Side-chain preferences of a minibinder against a pteridine diphosphokinase

A site made largely of loops, where nonpolar side chains lie among histidines and charged groups, asks a binder to cover greasy patches while satisfying the polar groups beside them. The target here is 2-amino-4-hydroxy-6-hydroxymethyldihydropteridine diphosphokinase from Candidatus Peregrinibacteria, and the binder is a 63-residue protein that meets it with two helices and a C-terminal tail. All structures and effects on binding are computed estimates, presumably reasonable but not measured.

Target sequence: MRHRHGPEISAAACACGLAHHHPPIALVFIGIGSNIDPETNLARAAKLLRKHWPAVRFSHVFRTAPQENTDQPDFRNAVASIETNGPPEEIQQLLRSIEHALAKSVTDRFGPRTIDLDLLLYGDQHFTERKGQDSGLVIPHPRMHRRRFVLEPLSELLDPETLHPILEKSWNTLKEQTTDQRCERTDIAL

Starting binder, the initial lead: MDLTKPISDDSLKYILKFALSDVQKMQKERNKAGEKPVSAKDVLDAVDFYWNAVMGPDAGDNQ

A model of the two together, with the target as the first chain:
Amino acid sequence: MRHRHGPEISAAACACGLAHHHPPIALVFIGIGSNIDPETNLARAAKLLRKHWPAVRFSHVFRTAPQENTDQPDFRNAVASIETNGPPEEIQQLLRSIEHALAKSVTDRFGPRTIDLDLLLYGDQHFTERKGQDSGLVIPHPRMHRRRFVLEPLSELLDPETLHPILEKSWNTLKEQTTDQRCERTDIAL
Amino acid sequence: MDLTKPISDDSLKYILKFALSDVQKMQKERNKAGEKPVSAKDVLDAVDFYWNAVMGPDAGDNQ
Repeated sequence: MRHRHGPEISAAACACGLAHHHPPIALVFIGIGSNIDPETNLARAAKLLRKHWPAVRFSHVFRTAPQENTDQPDFRNAVASIETNGPPEEIQQLLRSIEHALAKSVTDRFGPRTIDLDLLLYGDQHFTERKGQDSGLVIPHPRMHRRRFVLEPLSELLDPETLHPILEKSWNTLKEQTTDQRCERTDIAL
Repeated sequence: MDLTKPISDDSLKYILKFALSDVQKMQKERNKAGEKPVSAKDVLDAVDFYWNAVMGPDAGDNQ
């Protein structure tokens, strides 16, 4: 049956061990946050992201209030966008390695949250890896829809009238439900 | 996990739509394989997974 297409069959058969399967280019969004020496640590993260993805774009940096534990300094947050054919698991692994490298550069005695890099979106796909796997990854990020510190910078990098892939509400509608969260643009460039 | 913590309409929708998608996929795959259908435990486990992802303390970005 596949032989009706034999002359045009790619070398895609997995039996050859080399069949490729070029995943399409995806537009990927990454959350960036810090409240420990945040201007320095955001700049370091941006440099590493740009080294790996030279065409990466960044939103403005925002000064934001902590959401859960309010007894801590304000955050600086931004969003990055990249275009990649890498799968979500490989992107997350790189983000974890950048976090690790920056924590070692700023001694651990000041805490583990010198930089947070969060995979937010992978195109318009939804994707889950369960807890029993290395990634433990859920996309769209399970908390982004209620976080102005994500939604404000994200709105600079995508069309905010496009929809959250699961909620089927526009990003702008979701952002408008977060007006009680302090989120102020700064002059900091990444 | 704080089971008394209130949940927004959007967070609830996120949890239920993801869990439904997972359970429906599981049911289709089991039917094709001639296996036992999805159980109540399978449904509760799926809901629990996404509830923890949305509401749980281990989200890692607890800003």

1. With S21L, predicted affinity rises over the starting design. Ser21, on the binder's first helix, only grazes the target's His126, whereas leucine rests against it. The longer nonpolar side chain probably covers surface that serine cannot reach. This design becomes the current lead.

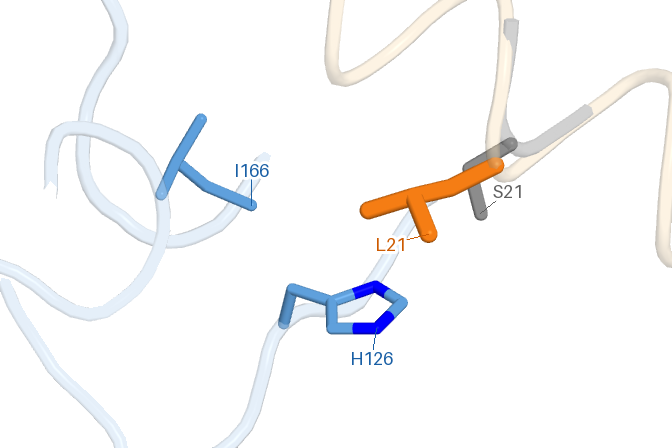
S21L beside the target's His126 and Ile166, with the old side chain gray, the new one orange and target residues blue. Each close-up shows one of several predicted models, with close polar atoms joined by dashes; the description keeps to bonds found in a majority of the models.

2. V54Y + N62S makes the modelled interface deteriorate sharply. Val54, on the second helix, lies against the target's Pro142 and hydrogen-bonds through its backbone to Arg146; tyrosine trades both for contact with His145. In the tail, Ser62 replaces the contact of Asn62 with the target's Asp116 by hydrogen bonds to Gly31, Asn77 and Asp118. Tyrosine may be too bulky here, but the two effects cannot be separated.

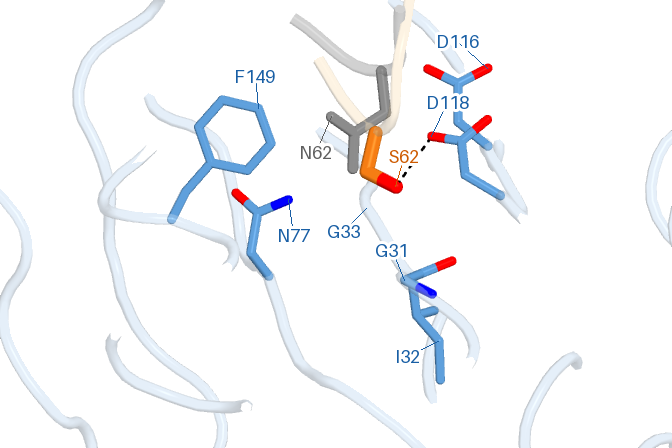
N62S with the target's Gly31, Asn77, Asp116 and Asp118.

3. F49D is predicted to diminish binding greatly. In the current lead, Phe49 on the second helix sits against the target's Thr128, Arg130 and Val138; with aspartate, the binder cannot be placed reliably. Even with an arginine nearby, a small carboxylate that is costly to strip of water seems a poor substitute for a broad nonpolar ring.

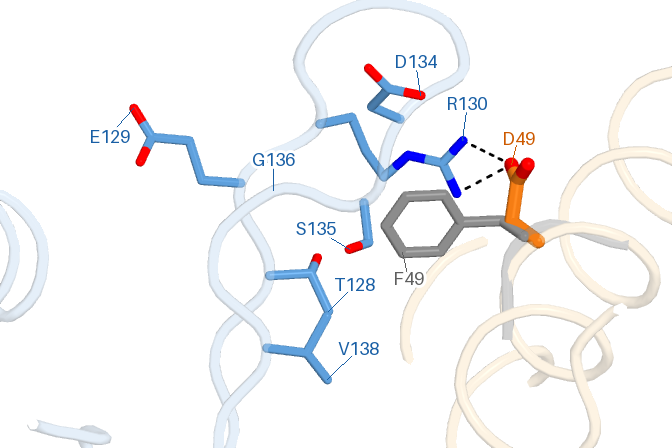
F49D with the target's Thr128, Arg130 and Val138.

4. For Y14R + D22I, predicted affinity is far lower, and no dependable binding arrangement emerges. Both changes are on the first helix. They remove a tyrosine that hydrogen-bonds to the backbone of the target's Pro140 and lies among Pro142, His164 and Ile166, and an aspartate that forms a salt bridge with Arg130. A positive charge in nonpolar surroundings, the lost salt bridge or both could be responsible.

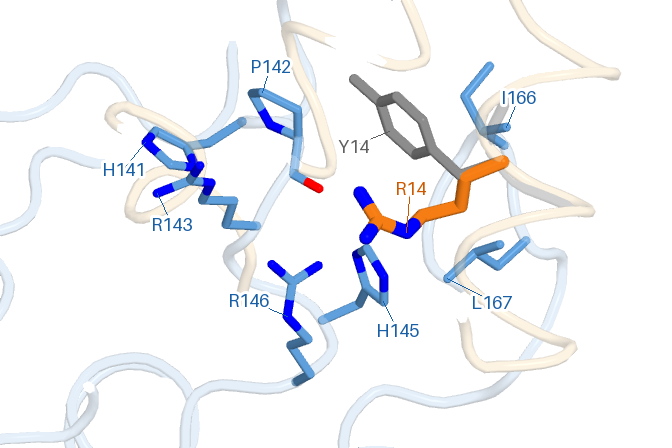
Y14R, laid onto the earlier design's pose, near the target's Pro142, His145 and Ile166.

5. Y14S leaves predicted affinity essentially unchanged, and Tyr14 is kept. Serine loses the hydrogen bond to the target's Pro140 and only brushes Pro142, Ile166 and Leu167. New contacts from the binder's Asp48 and Phe49 to the target's Gln133 may compensate. Loss of the tyrosine ring alone is therefore unlikely to explain the preceding design.

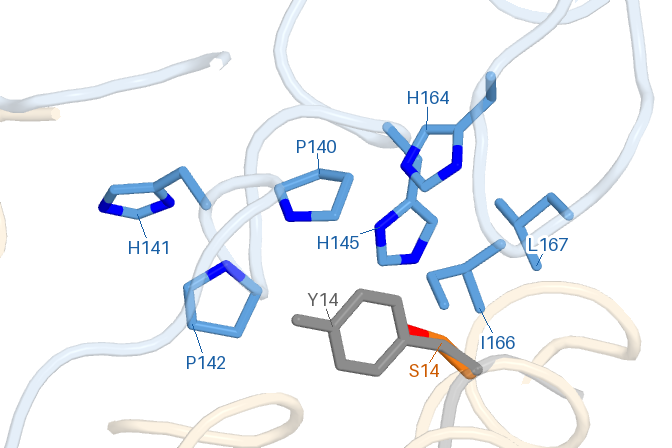
Y14S with the target's Pro140, Pro142, His164 and Ile166.

6. Predicted affinity decreases with D10S + F18L, both on the first helix. Ser10 offers the target's Lys169 a hydrogen bond in place of a salt bridge. Leu18 still meets the target's Val138 and Ile166 but misses His126 and Ile139, which phenylalanine reaches. Weaker charge pairing and reduced coverage are both plausible causes.

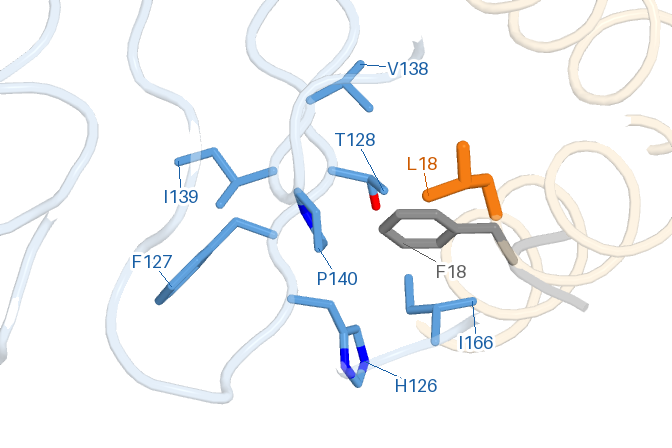
F18L with the target's His126, Val138, Ile139 and Ile166.

7. S11Y + G56D is predicted to boost binding. On the first helix, Ser11 hydrogen-bonds to the target's His145 and Arg146, while tyrosine lies against both and also Arg143. In the tail, Gly56 skims the target's Arg143, and aspartate finds no lasting partner. The gain could come from the ring's wider contact or from added negative charge near a basic surface. Both changes pass into the current lead.

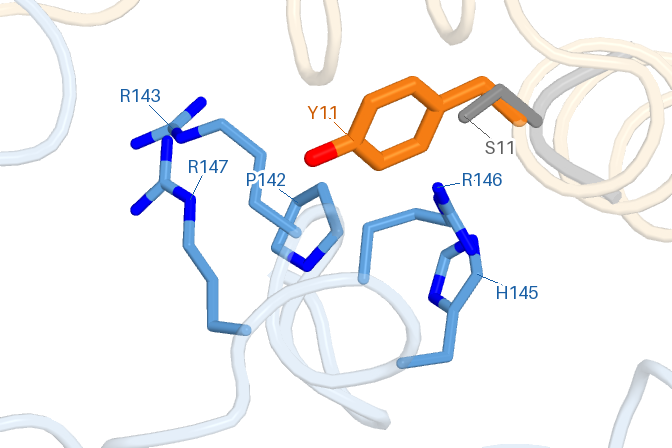
S11Y with the target's Arg143, His145 and Arg146.

8. With S8Y + D10Y, predicted affinity falls. Ser8, in the loop before the first helix, lightly meets the target's Arg146, whereas Tyr8 makes no consistent contact. Tyr10 keeps a backbone hydrogen bond to the target's His145 and reaches Arg146 and Gln177, but gives up the salt bridge to Lys169. The binder's Asp9 takes over that pairing, while its Tyr11 loses contact with the target's Arg143 and His145, so the cost may be spread across this region.

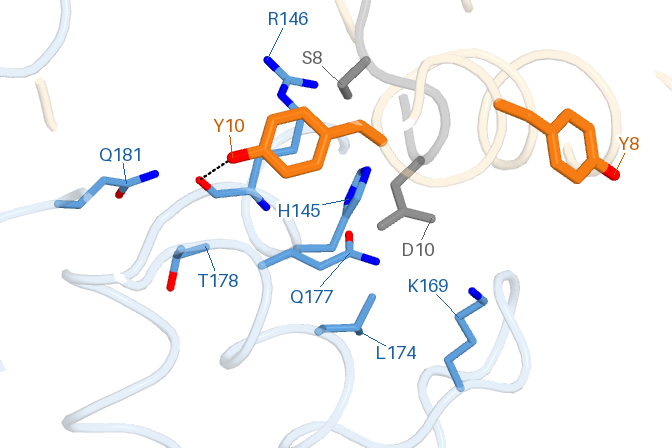
S8Y + D10Y with the target's His145, Arg146, Lys169 and Gln177.

9. F49W + Q63N gives much lower predicted affinity. Tryptophan hydrogen-bonds to the backbone of the target's Gly132 and Gln133, but leaves Thr128, which phenylalanine covers. At the tail's tip, the shorter Asn63 retains the target's Thr64, Phe75 and Phe149 as partners but loses glutamine's hydrogen bond to Asn77. Either loss may outweigh the added bonds.

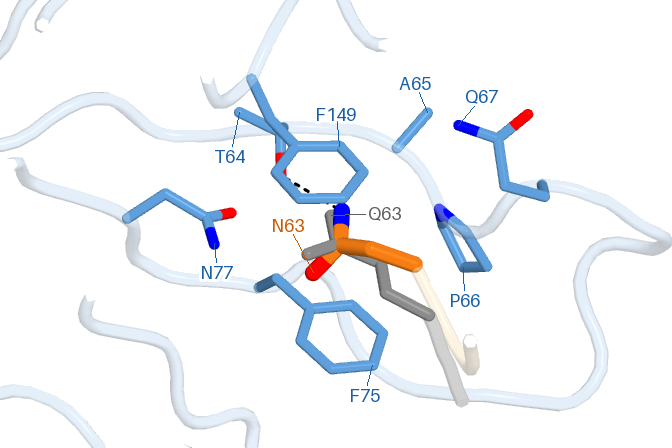
Q63N with the target's Thr64, Phe75, Asn77 and Phe149.

10. Under F49Q, the modelled interface deteriorates severely. The ring that covers the target's Thr128, Arg130, Ser135 and Val138 is gone, and the binder's position again becomes uncertain. Because glutamine is neutral, negative charge is unlikely to be the whole explanation for F49D; both results point to a need for nonpolar bulk.

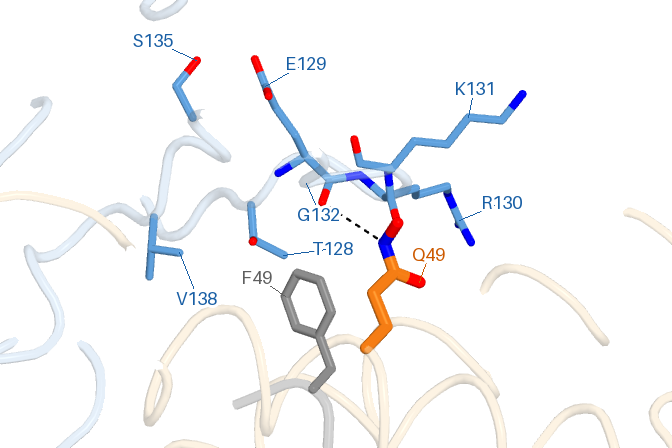
F49Q with the target's Thr128, Arg130, Ser135 and Val138.

11. Predicted affinity falls steeply with D10Q. Glutamine still touches and hydrogen-bonds to the target's Lys169, but the salt bridge and the backbone hydrogen bond to His145 disappear, and the binder shifts on the target. This isolated change suggests that the carboxylate helps position the first helix, consistent with the milder losses in the designs carrying serine or tyrosine here.

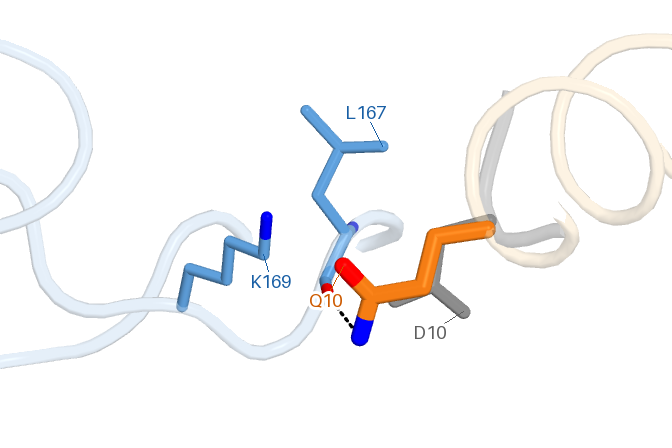
D10Q with the target's Leu167 and Lys169, the old binder laid onto the new pose.

12. Y50L + P57Q is predicted to diminish binding. Tyr50, on the second helix, hydrogen-bonds to the target's Thr128 and leans on it and Val138; leucine scarcely reaches either. In the tail, Gln57 loses proline's marginal contact with the target's Arg143. The loss at position 50 is more conspicuous, though removing proline may also loosen the tail.

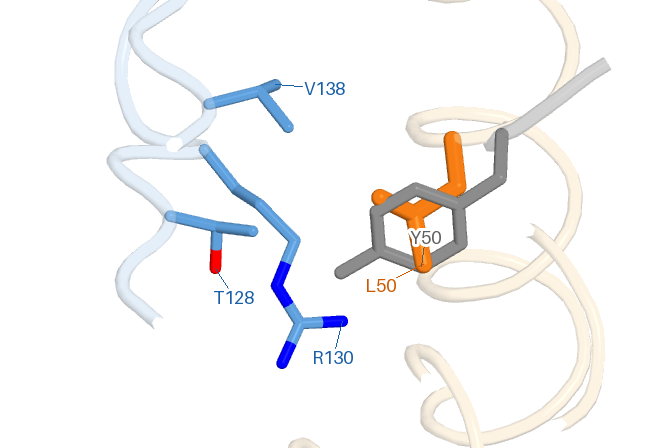
Y50L with the target's Thr128, Arg130 and Val138.

13. With A53W, predicted affinity decreases greatly. Like alanine at this second-helix position, tryptophan contacts the target's Pro142 and hydrogen-bonds through its backbone to Arg143, and it also reaches Ser135, Gly136 and Val138. These local contacts do not explain the result. The large ring may displace neighbouring parts of the binder, since the hydrogen bonding of its Asp10 and Tyr14 is altered.

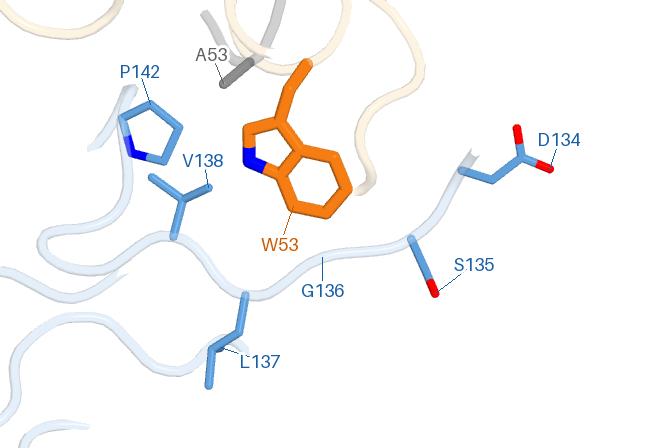
A53W with the target's Ser135, Gly136, Val138 and Pro142.

14. The modelled interface deteriorates markedly with F49V + Y50F. Of the patch covered by Phe49, valine keeps only a glancing contact with the target's Arg130. Phe50 stays against the target's Thr128 and Val138 but lacks the hydroxyl that bonds to Thr128. Nonpolar character without sufficient reach may be inadequate at position 49, although the missing hydroxyl could contribute.

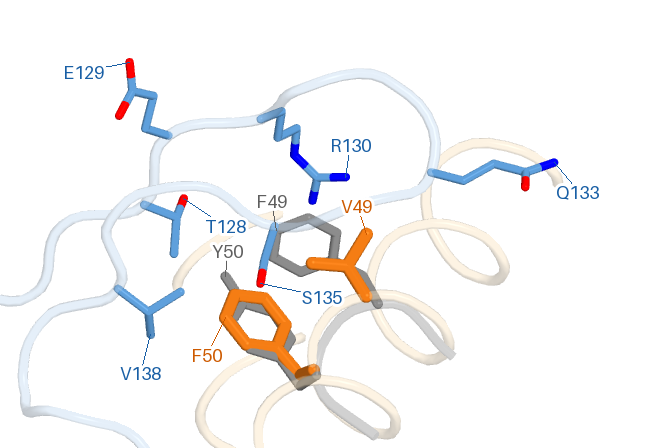
F49V + Y50F with the target's Thr128, Arg130 and Val138.

15. With Y11S + G60D, the modelled interface improves. The restored Ser11 hydrogen-bonds to the target's His145 in place of tyrosine's broader contact. Gly60 in the tail just skirts the target's Asp116 and Asp118, and aspartate has no stable partner. The contacts offer no clear explanation, and both changes are carried forward.

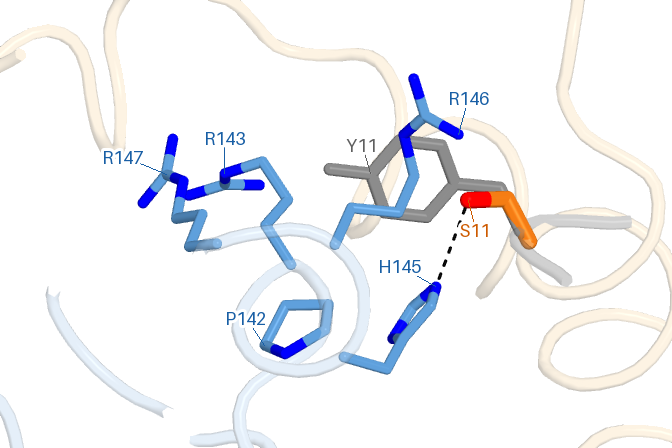
Y11S with the target's Arg143, His145 and Arg146.

Design 15 is the best of the series, with predicted affinity far higher than at the start. Its net changes are S21L + G56D + G60D. Because it differs from design 1 only by the two tail aspartates, that pair appears beneficial, perhaps through long-range electrostatics or the tail's conformation.

Final sequence: MDLTKPISDDSLKYILKFALLDVQKMQKERNKAGEKPVSAKDVLDAVDFYWNAVMDPDADDNQ

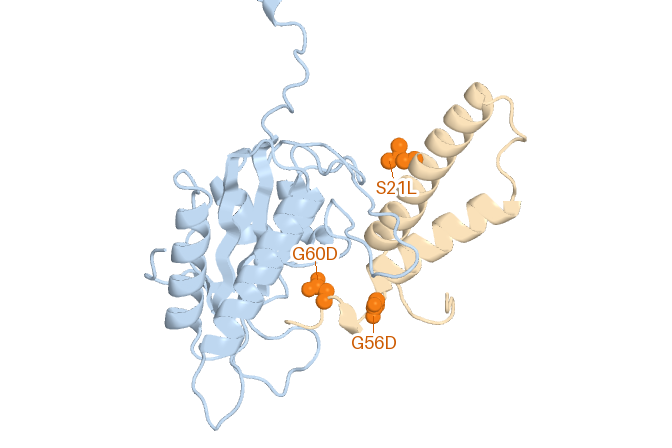
The final complex, with the target pale blue, the binder pale orange and the side chains that differ from the start as orange spheres.

For this target, the predictions most clearly favor phenylalanine at binder position 49, over the target's Thr128 and Val138, and aspartate at position 10, paired with the target's Lys169. They also favor leucine over serine at 21, a small side chain at 53, and aspartates together at 56 and 60. Paired changes give less direct support for keeping the binder's aromatic Phe18 and Tyr50, acidic Asp22, compact Val54 and the long amide of Gln63. Position 14 tolerates serine despite tyrosine's extensive contacts, and position 11 accommodates either residue. The changes to avoid are polar residues at 49, loss of the charge at 10, and a bulky ring at 53 or possibly 54, even when it adds contacts.